# Mutating a nanobody against a DUF2141 domain-containing protein

The target, a DUF2141 domain-containing protein from Alphaproteobacteria: MPPARADTLVVTVRDIRSSEGDIRIALYNSADNFLVDGRTAATQSLSAQEGAVTFVFANLRPGIYAAAAFHDENRSGDFDTNFIGLPREGYGFSNGARALLGPPAFEDASVELVRSSAETDLPMNY

The starting nanobody: QVQLVESGGGLVQAGGSLRLSCAASGSVRSILTMGWYRQAPGKQRELVAAISRDGEIAYADSVKGRFTLSRDNAKNTVYLQMNSLKPEDTAVYYCNVFSFETYWGQGTQVTVSS

Co-folded model of the target and the binder:
Amino acid sequence: MPPARADTLVVTVRDIRSSEGDIRIALYNSADNFLVDGRTAATQSLSAQEGAVTFVFANLRPGIYAAAAFHDENRSGDFDTNFIGLPREGYGFSNGARALLGPPAFEDASVELVRSSAETDLPMNY
Amino acid sequence: QVQLVESGGGLVQAGGSLRLSCAASGSVRSILTMGWYRQAPGKQRELVAAISRDGEIAYADSVKGRFTLSRDNAKNTVYLQMNSLKPEDTAVYYCNVFSFETYWGQGTQVTVSS
């Protein structure tokens, strides 16, 4: 029996500082997968626009999701890992979850998708 | 694709010192935070010290004044200088790097004998 995948999650990435490059976003569907390389439930990328960009993730199973996004202003994908002189990428999490001294908890970034659709905001921090 | 190389653990008598290091390498986007957590047997992993990309440093209350976190920007490395060690500091210490995704070191054992 195929799993039901009919729900839609809309993520509005806000506070984008420039129209340079791309906004890259990933969804995660559990605490165990959250922010783990290779464990995304879905990914998208759109050209950046100053202010806001809206992502639509269709055909999802009902459940709990968290989103993480970053602003790849240079479209390089990689940056020098040196702390000083690195370009500061914008980043953010759904519900405005914060990464002050480490990654946020999945629960703080969670969005419940149980009634065909849900919406959340993802404010960018530079 | 990020590799973390930890070193510096071991056995030391109470009152002694150890210096942990963690070097990050590989394909890493901007590092948002870097630091150390520790886990004693039967306990949850807890933050020891971390530094943000803005250079803000936080310490667990239990280590303030005894441990110092520092970084070497040229080597993408953080150090944890642990002074005045106590038996309750005994734990596995894990390097943590957050760079949009979370990376953990394998852990290094620190044992403080009385």

The site combines target strand residues, including F70, D72, Y91 and F93, with loops spanning F34–D37, L86–E89 and A99–P103. All structures and binding effects here are computed, not measured. Numbering is sequential along each chain, not an antibody scheme. Each candidate is made from, and compared with, the best design so far, and only improvements carry forward.

## V28I+L32I

Does V28I+L32I strengthen or weaken the complex? Neither, by prediction. In CDR1, I28 only grazes the target, as valine does, and I32 preserves leucine's packing against target Y91.

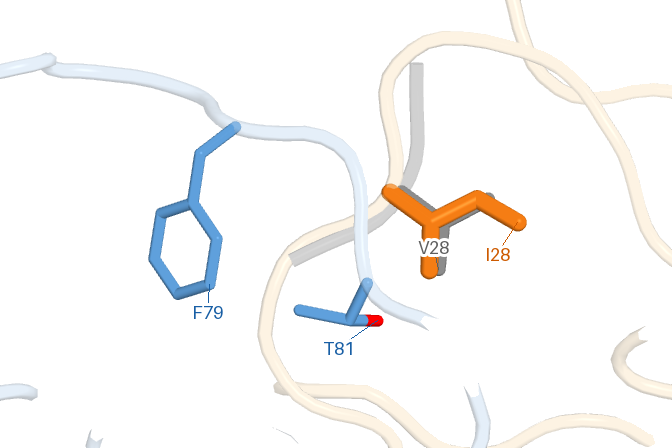
V28I beside target F79 and T81, with the old side chain gray, the new orange and the target blue. Each close-up shows one of several predicted models, with close polar atoms joined by dashes; a bond that most other predictions lack is treated as absent in the text.

## L32W+F98T

How does binding shift, if at all, with L32W+F98T? Predicted binding shifts far downward. No reliable pose emerges. Tryptophan may crowd target Y91, or threonine may be too small and polar to replace the binder's F98 against target L35, F93 and P103.

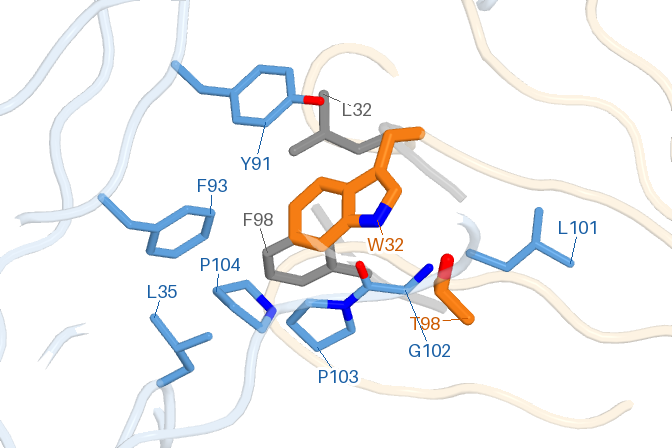
L32W+F98T with target L35, Y91, F93 and P103.

## F100R+T102L

What is the expected effect of F100R+T102L? It is expected to enhance binding, and both CDR3 mutations carry forward. R100 keeps phenylalanine's contact with target F70 and adds a salt bridge to target E89, despite the target's positive R24 nearby. L102 retains the backbone hydrogen bond to target L35 and adds nonpolar packing against target P103. Either gain could be responsible.

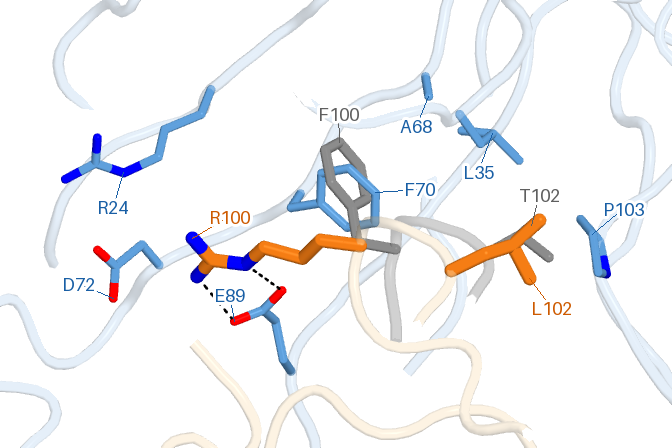
F100R+T102L with target L35, F70, E89 and P103.

## S27N+R53W

After S27N+R53W, does the nanobody bind more or less avidly? Less avidly, the prediction suggests. In CDR2, R53 lies against target R88 and Y91 and hydrogen-bonds to the target backbone at E89 and N125. Tryptophan loses these contacts, and binder D54 loses its salt bridge to R88. That probably matters more than N27, which merely brushes target F79.

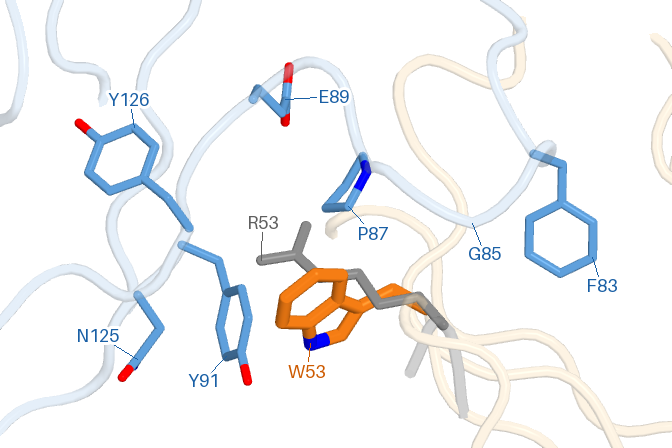
R53W with target P87, E89, Y91 and N125.

## I57W+E101H

Is the complex stronger or weaker with I57W+E101H? Its modelled strength is about the same. Binder W57 scarcely reaches target L101. Binder H101 keeps glutamate's packing against target L35 and D37 and removes the like-charge pairing with D37, without evident benefit.

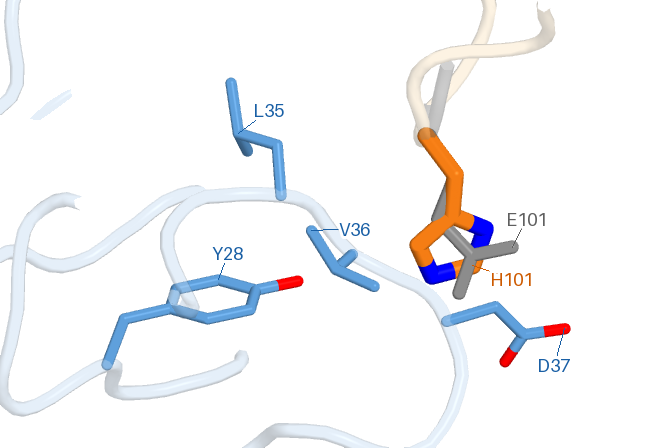
E101H with target L35, V36 and D37.

## S30Y+R100W

Which way, if any, does S30Y+R100W shift binding? Sharply downward in the prediction, with no dependable pose. Binder S30 and R100 both contact target E89 beforehand. Tryptophan cannot form arginine's salt bridge, and tyrosine may not fit serine's space.

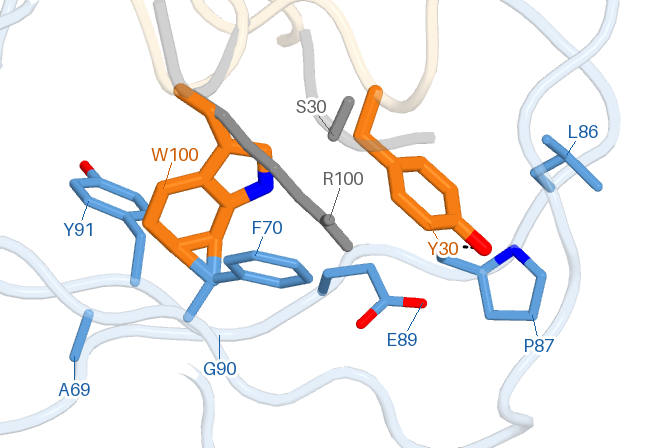
S30Y+R100W with target F70, E89 and Y91.

## G26I+D54L

What effect should G26I+D54L have on binding? Essentially none is expected. Binder position 26 stays at the fringe. Binder L54 trades a salt bridge with target R88 for packing against it, suggesting that this charge pair is replaceable.

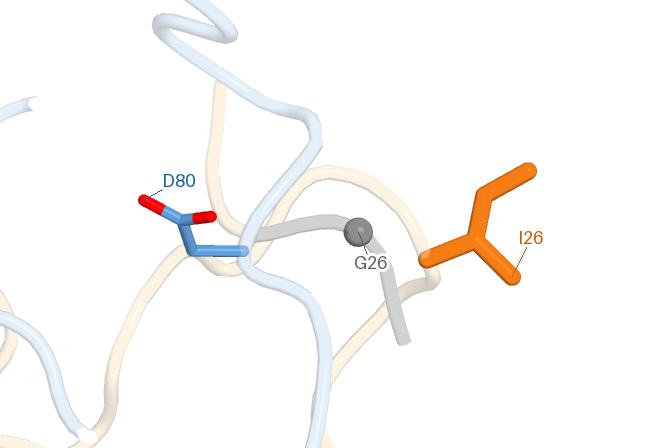
G26I with target D80.

## R29H+F98G

Is binding more or less avid after R29H+F98G? Far less avid, as computed, and the pose is uncertain. Beforehand, binder R29 rests on target L86, and binder F98 on target L35, F93, A99 and P103. Removing that ring plausibly empties a hydrophobic patch, although this pair cannot separate the mutations.

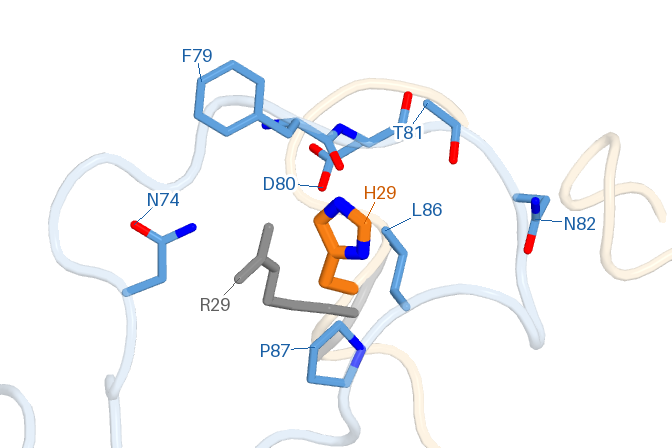
R29H, laid onto the earlier design's pose, with target D80, L86 and P87.

## F98W+E101L

Does F98W+E101L strengthen or weaken the complex? It is predicted to strengthen it, and both mutations are kept. The larger W98 ring leaves target L35 but reaches Y91 and G102, while retaining F93, A99 and P103. Binder L101 sits against target L35 and D37 without glutamate's negative charge, and binder R100 gains a salt bridge to target D72. Since the E101H candidate also removes that charge without improving, charge relief alone seems an incomplete explanation.

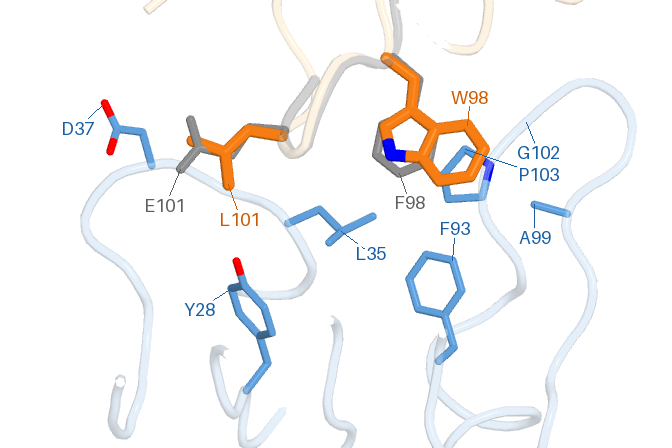
F98W+E101L with target L35, D37, F93 and P103.

## R100N+L102V

Does binding shift with R100N+L102V? It falls steeply in the model, and the pose moves. Binder V102 preserves leucine's contacts, whereas N100 abandons target F70 and the salt bridges to D72 and E89, settling against F79. The short, neutral asparagine is the likelier cause.

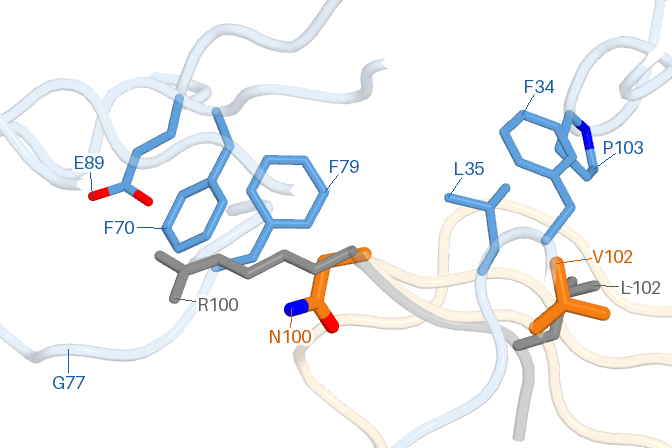
R100N+L102V with target L35, F70, F79 and E89.

## R29N+L101I

What is R29N+L101I expected to do to binding? It is expected to leave it much the same. Binder N29 gives up arginine's salt bridge to target E89, which therefore looks dispensable at this position. Binder I101 meets target L35 and D37 as leucine does.

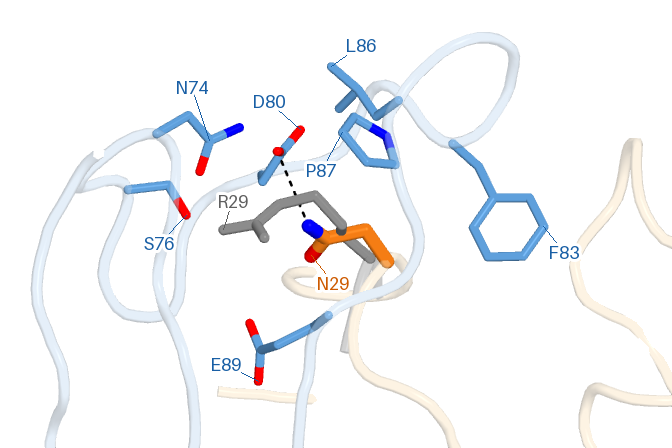
R29N with target D80, L86 and E89.

## G26Y+R100Y

With G26Y+R100Y, is the target held more or less avidly? Less avidly, by prediction. Binder Y26 only skims target F83. Binder Y100 still lies against target F70 but has no positive charge for target D72 and E89, which probably explains the decline.

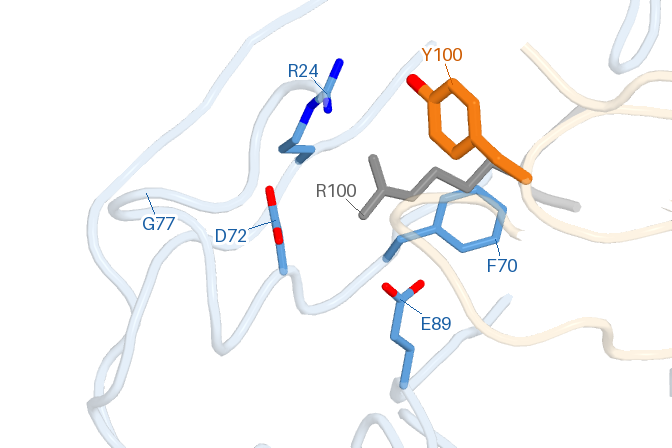
R100Y with target F70, D72 and E89.

## G26R+E56F

Does G26R+E56F tighten or loosen the complex? Neither appreciably, as modelled. Binder R26 and V2 gain packing against target F79, while binder W98 loses target A99. Binder F56, like glutamate, hardly reaches the target. These changes may cancel or simply matter little.

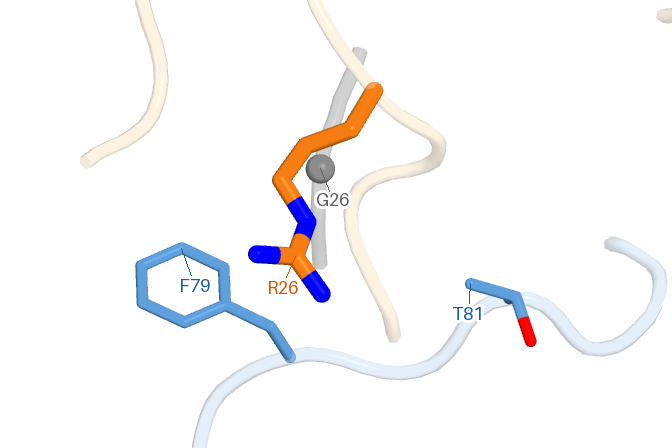
G26R with target F79 and T81, the old binder laid onto the new pose.

## R29H+A58G

How, if at all, does R29H+A58G shift binding? Predicted binding shifts upward, making this the best design so far. Binder H29 exchanges the salt bridge to target E89 for packing against target L86, and binder G58 largely withdraws from target L101. Binder R100 no longer sits near target R24, which may ease repulsion, but the contacts do not clearly explain the gain. Histidine's acceptance here points to F98G as the likelier problem in R29H+F98G.

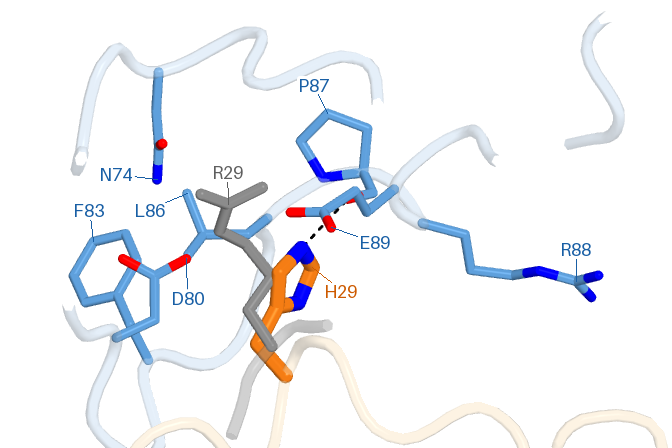
R29H with target L86, P87 and E89.

## L32N+R100N

What is the expected effect of L32N+R100N? It is expected to diminish binding greatly. Binder N32 still meets target Y91, and N100 still meets target F70. However, the salt bridges to target D72 and E89 vanish, the probable cause. Binder H29 gains a hydrogen bond to E89 as binder S30 loses its own.

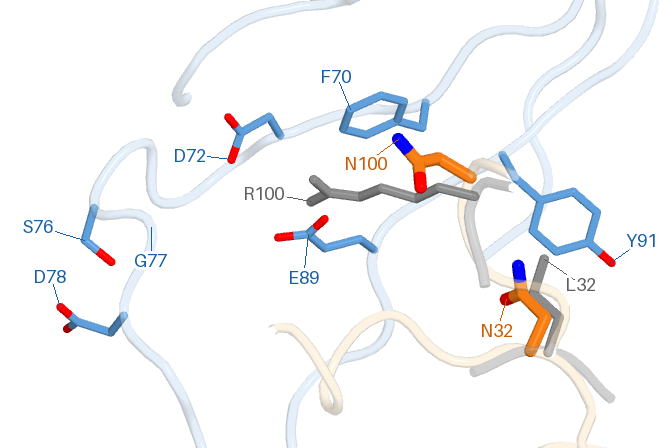
L32N+R100N with target F70, D72, E89 and Y91.

## S30G+R100L

After S30G+R100L, does the nanobody bind more or less avidly? Much less avidly, the model suggests. Binder G30 loses serine's hydrogen bond to target E89. Binder L100 keeps contact with target F70 but cannot pair with the neighbouring acids, so nonpolar packing alone appears insufficient.

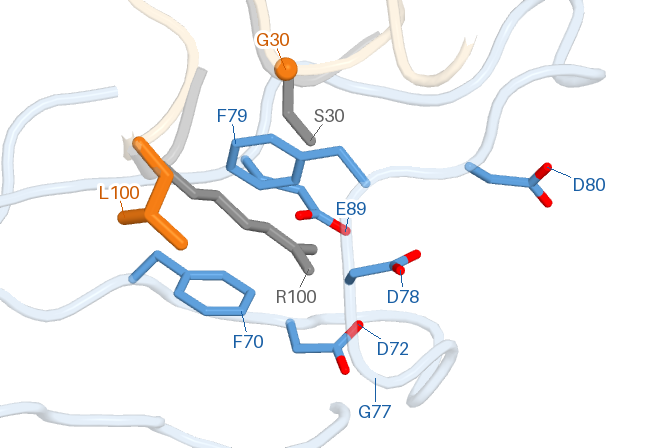
S30G+R100L with target F70, D72 and E89.

## The resulting design

The overall best is R29H+A58G+F98W+F100R+E101L+T102L, predicted to bind far better than the start, with a confidently modelled interface.

Its sequence: QVQLVESGGGLVQAGGSLRLSCAASGSVHSILTMGWYRQAPGKQRELVAAISRDGEIGYADSVKGRFTLSRDNAKNTVYLQMNSLKPEDTAVYYCNVWSRLLYWGQGTQVTVSS

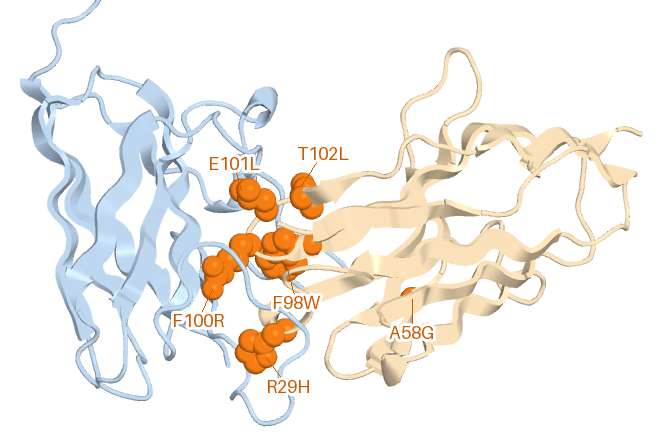
The whole final complex, target pale blue and binder pale orange, with side chains that differ from the start as orange spheres.

## What this target wants

The predictions favor an interface carried by CDR3, although paired mutations make each position's role an inference. Binder position 100 is best served by arginine, whose long chain lies on target F70 while its charge reaches D72 and E89. Position 98 suits a large aromatic ring against target F93 and P103. Aliphatic side chains fit binder positions 101 and 102 beside target L35, with the backbone hydrogen bond from 102 preserved.

In support, the favored binder places H29 against target L86, S30 by target E89 and L32 against target Y91, while R53 hydrogen-bonds to the target backbone. Extra bulk at binder positions 26, 56 and 57 brings no evident benefit. The predictions argue against neutral replacements for R100, small residues at 98 and tryptophan at 53, and leave bulky rings at 30 and 32 suspect.